Mutations in a minibinder designed against YunG

The target was the protein YunG, or possibly one domain of it, with this sequence: MEYRFYGWEHADMPPANPRYARVKTPRDLYDLLSGLWCAKTCAPRLRAQWSPEDRTLGQCSITAFLAQDIFGGKVFGILRPGGNFHCYNVVSGRAFDLTSEQFSDCTLDYTENPEQFREVHFAADEKRLRYELLKARLDAALGLG

Its site combined a strand and loop segment, L79 to F85, with a loop running from T111 to F117 and the helical residues E119 to H121. A 64-residue minibinder faced this surface with two helices, starting from this sequence: MMTEKEKYREEVLREFVAKSIQLVRGYRDVLEKTGDEASLERYRRLMRQLFEAYVERLENGPEQ

All structures and binding outcomes described here were computed, and none was measured. Each design was made from, and compared with, the best one so far, called the template. Mutated positions always belong to the binder.

The first design changed Q to K at position 22, in helix 1, where the glutamine hydrogen-bonded to target Q116 and H121 and lay against V120. The modelled interaction became far weaker, and no reliable pose emerged. A positive charge was probably unwelcome in this partly nonpolar spot.

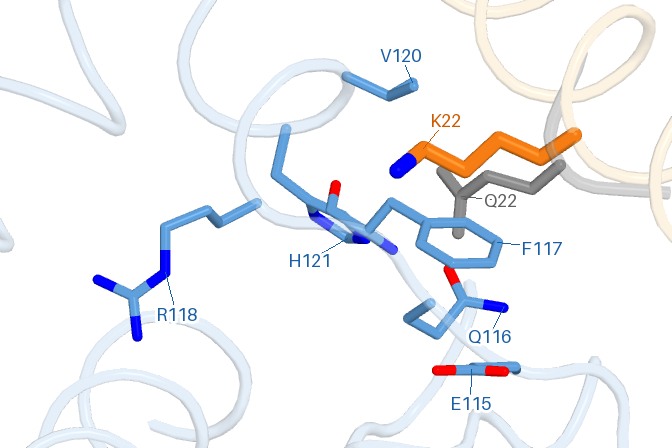
Q to K at position 22, overlaid on the earlier pose near target Q116, V120 and H121, with the old side chain gray, the new one orange and target residues blue. Each close-up shows one of several predicted models, with close polar atoms joined by dashes; the text follows the consensus of the predictions, so the two can differ.

The next design paired that mutation with Y to W at position 43, in helix 2, where the tyrosine rested on target P114. Predicted binding was again far weaker, with no dependable pose. Since the lysine alone had done as much, the tryptophan could not be judged.

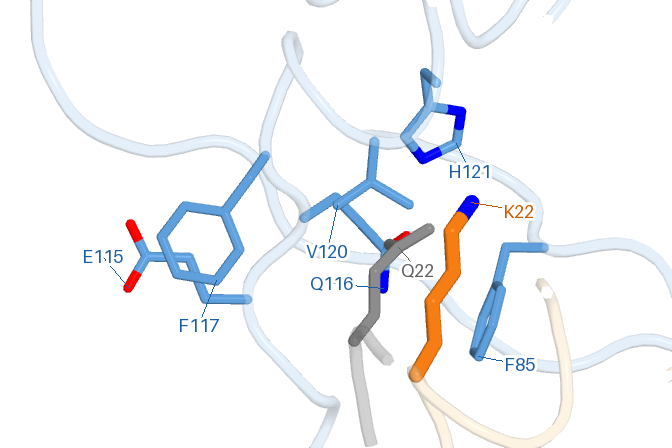
Q to K at position 22, near target F85, Q116, V120 and H121.

R to I at position 25 was then combined with R to V at position 42. Binder R25 had touched target F117 and formed a salt bridge with E119, while binder R42 formed one with E112. The modelled interaction weakened. The new residues still touched F117 and E112, but both salt bridges were gone, a likely cost that could not be divided between them.

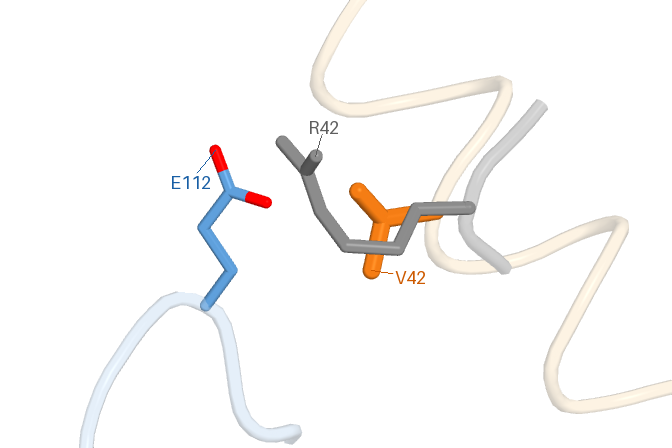
R to V at position 42, beside target E112.

A to S at position 18 altered a helix 1 residue that only grazed target V120. The modelled interaction grew stronger, and this design became the template. The serine was just as peripheral, and binder R57 lost its hydrogen bond to the target G82 backbone, so the contacts did not explain the gain.

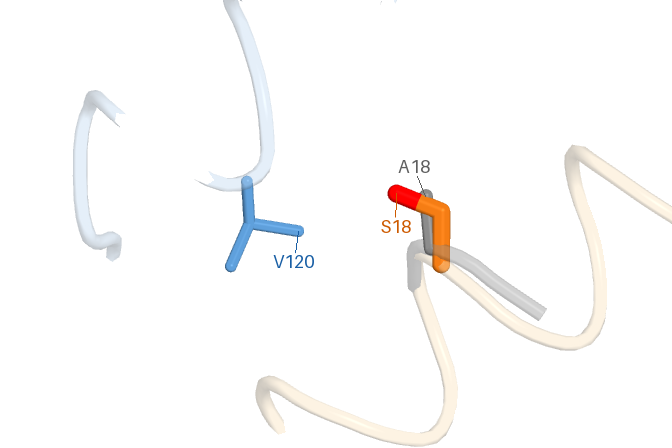
A to S at position 18, beside target V120.

S to A at position 18, still at the edge of target V120, came next with K to G at position 19. The lysine had hydrogen-bonded to target N84 and the G83 backbone and leaned on F85. The modelled interaction strengthened again, making this the template. Glycine scarcely reached F85; binder I21 met target V120, while binder Q49, A53 and Y54 lost packing around target L79 to G83. With alanine restored, only the glycine distinguished this design from the start. Removing a long, charged side chain may have let helix 1 settle more comfortably.

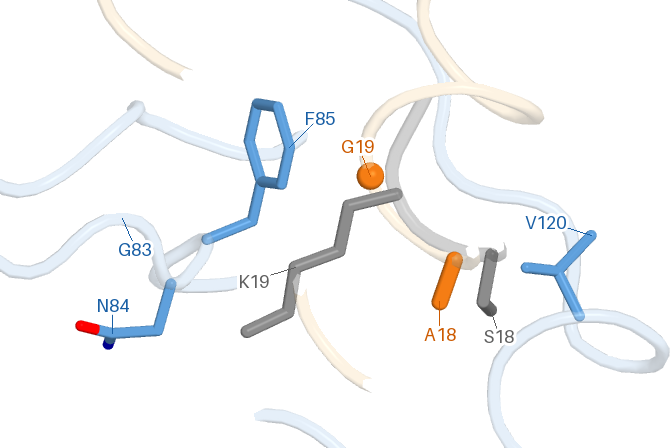
K to G at position 19 and S to A at position 18, near target G83, N84, F85 and V120.

E to D at position 11 shortened a helix 1 residue with no lasting target contact. The modelled interaction was essentially unchanged, and the template stayed. Aspartate likewise remained outside the interface.

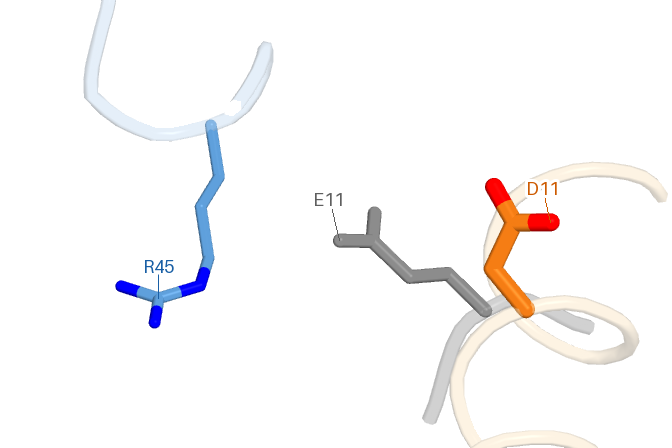
E to D at position 11, shown with target R45.

R to Y at position 25 replaced the arginine that lay on target F117 and paired with E119. A weaker modelled interaction resulted. Tyrosine touched F117 and V120, binder Q22 switched its hydrogen bond from target Q116 to H121, and binder Y43 left P114. The ring's packing apparently could not make up for the salt bridge.

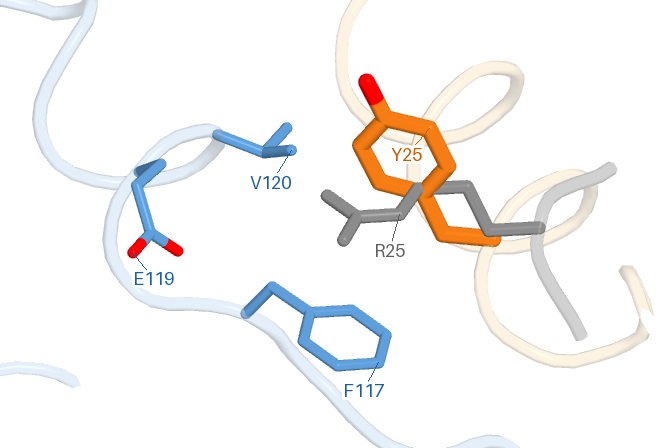
R to Y at position 25, near target F117, E119 and V120.

G to S at position 19 added a small side chain where glycine had just brushed target F85. The modelled interaction held steady, and the template kept its glycine. Serine packed against F85 and hydrogen-bonded to the target G83 backbone, suggesting that smallness mattered more here than these contacts.

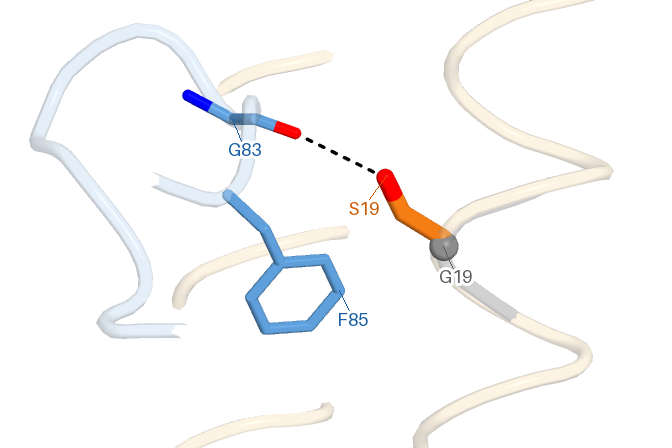
G to S at position 19, near target G83 and F85.

R to Q at position 25 put a neutral, polar residue in place of the partner of target F117 and E119. This weakened the modelled interaction. Glutamine kept the F117 contact, but binder Q22 lost its bond to target Q116. Every replacement at position 25 had forfeited the E119 salt bridge, pointing to a need for positive charge.

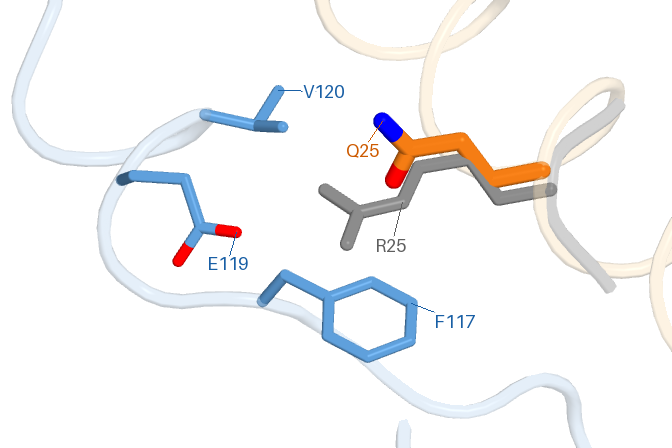
R to Q at position 25, near target F117, E119 and V120.

A to W at position 53 enlarged a helix 2 residue that skimmed the target's P81, G82 and G83. The modelled interaction was about the same, so alanine stayed. Tryptophan lay across that turn, and binder E15 gained a hydrogen bond to target N84, but the added contact brought no evident benefit.

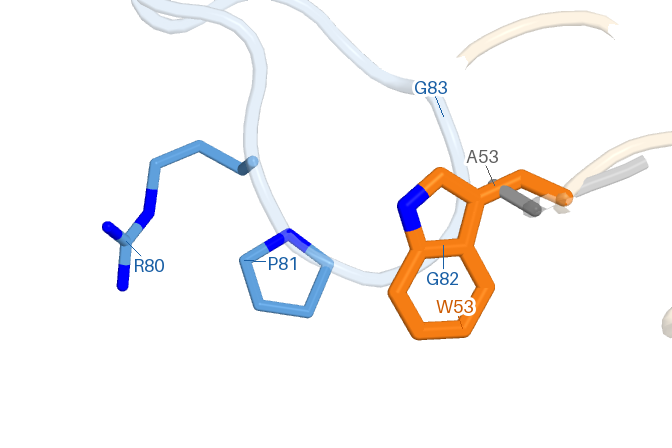
A to W at position 53, beside target R80 to G83.

L to I at position 50 reshaped a helix 2 residue packed against target L79 and G83. Predicted binding hardly moved, and leucine was retained. Isoleucine made the same contacts, so either nonpolar shape seemed to fit.

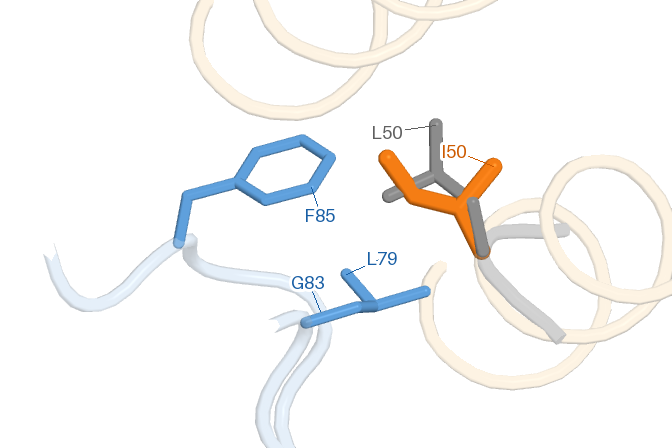
L to I at position 50, near target L79, G83 and F85.

E to A at position 11 removed the charge from the glutamate that had no steady target partner. The modelled interaction was no different, and the mutation was not kept. Alanine also stayed clear of the target, so the charge appeared dispensable.

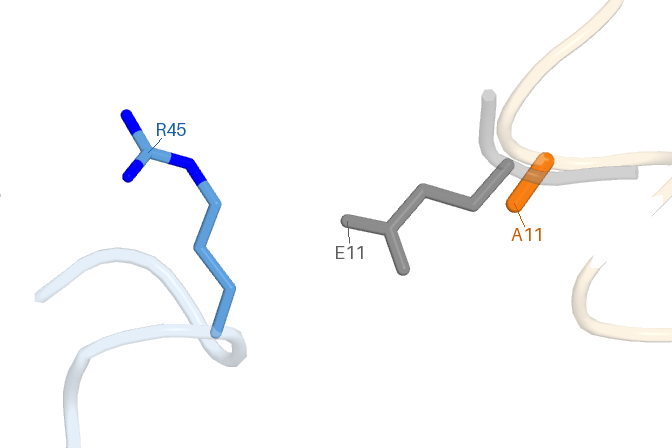
E to A at position 11, shown with target R45.

Y to F at position 43, which rested on target P114, was tried with A to E at position 53, which skimmed the P81 to G83 turn. The modelled interaction became far weaker. Phenylalanine made no stable contact, while glutamate packed on the turn and hydrogen-bonded to the target G82 backbone. Either losing the P114 contact or placing a charge against the turn could have been responsible.

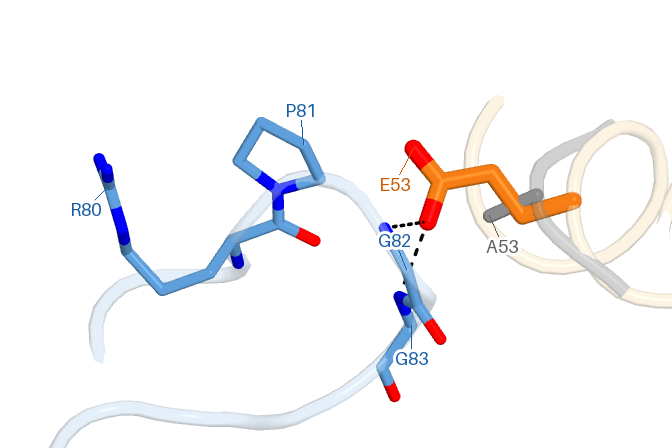
A to E at position 53, beside target R80 to G83.

Q to F at position 22 replaced a glutamine that, in this template, hydrogen-bonded to target Q116 and the F117 backbone and touched V120. The modelled interaction got stronger, and the design became the template. Phenylalanine nestled among target F85, Q116, F117, V120 and H121. Binder R42 traded its E112 salt bridge for hydrogen bonds to target N113 and the T111 backbone. A ring probably filled this largely aromatic, nonpolar pocket better than an amide did.

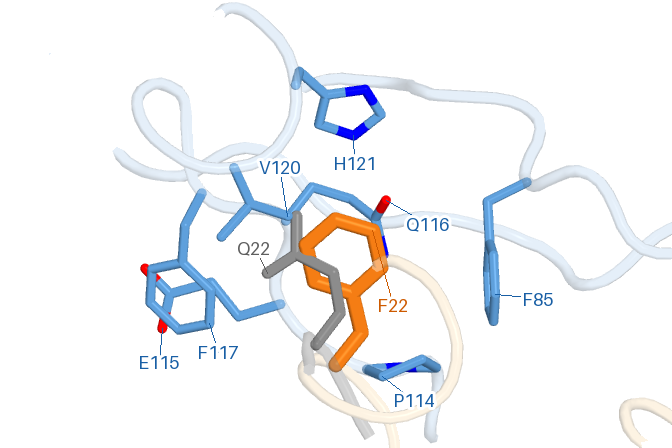
Q to F at position 22, among target F85, Q116, F117, V120 and H121.

A to L at position 53 again changed the alanine bordering the target's P81 to G83 turn. The modelled interaction was much weaker. Leucine touched P81 and G83, and binder Y54 bonded to the G83 backbone, but binder Q49 and L50 lost contact with target L79 and G83, respectively. Helix 2 may have shifted, though bulk alone was no explanation, as tryptophan had been tolerated in the previous template.

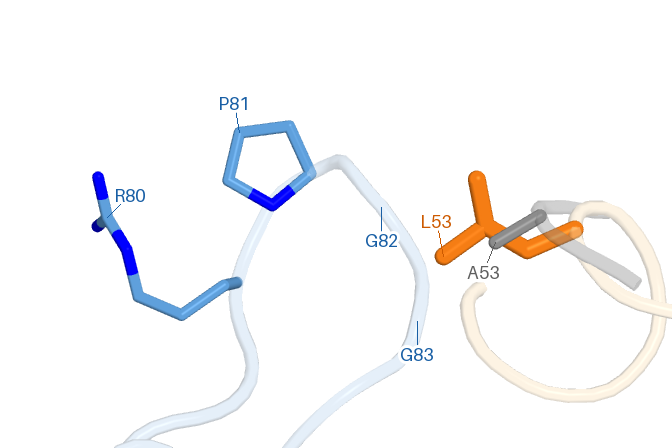
A to L at position 53, beside target R80 to G83.

F to M at position 22, in the pocket beside target F85 and F117, was combined with L to V at position 46, which lay against target L79. A far weaker modelled interaction followed. Methionine retained Q116, V120 and H121 but missed both phenylalanines, while valine still reached L79. Lost aromatic packing was a plausible cause, although the shorter valine may have contributed.

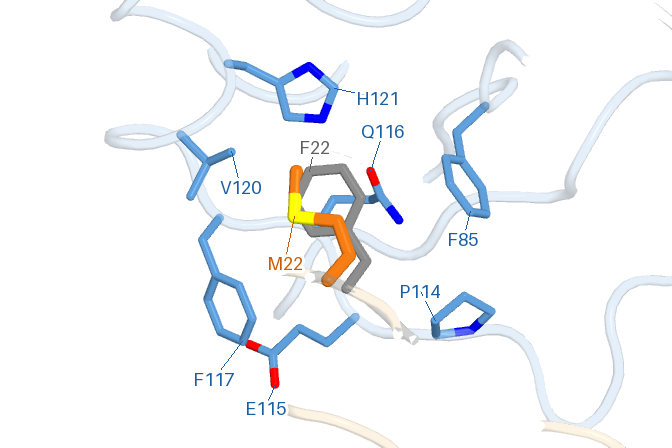
F to M at position 22, among target F85, Q116, F117, V120 and H121.

S to K at position 39 replaced a helix 2 serine that hydrogen-bonded to target E112. The modelled interaction stayed level, leaving the template in place. Lysine touched E112 without forming a salt bridge, so the opposite charges apparently offered no advantage.

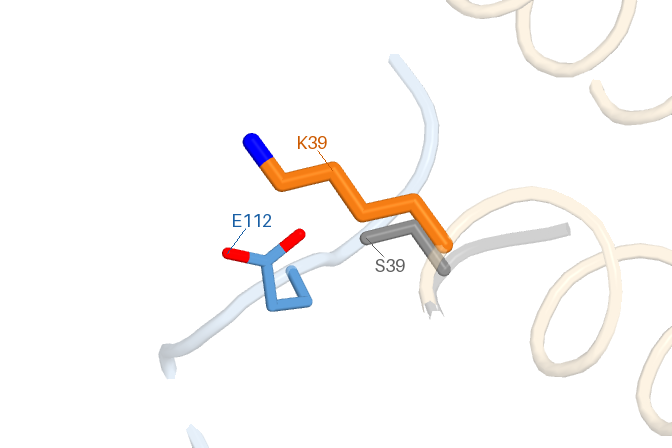
S to K at position 39, beside target E112.

The best design overall carried K to G at position 19 and Q to F at position 22. Its modelled interaction was far stronger than that of the starting design, with a confidently predicted interface. Its sequence was: MMTEKEKYREEVLREFVAGSIFLVRGYRDVLEKTGDEASLERYRRLMRQLFEAYVERLENGPEQ

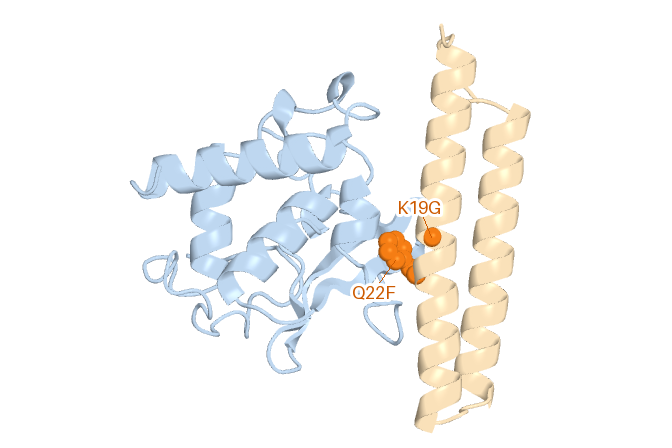
The final complex, with the target pale blue, the binder pale orange and side chains differing from the start as orange spheres.

The predictions favored an aromatic ring at binder position 22, in the pocket around target F85, F117, V120 and H121, a small residue at 19, and arginine at 25 to pair with target E119. Around this core, binder I21 covered target V120, L23 and Y43 met P114, and L46 and L50 lay on L79, with isoleucine an acceptable alternative at 50. Binder S39 and R42 supplied polar contacts around target E112, and R57 bonded to the G82 backbone, although neither arginine was mutated alone. The predictions argued against lysine at 19 or 22, neutral replacements at 25 and leucine at 53, where nothing tried improved on alanine.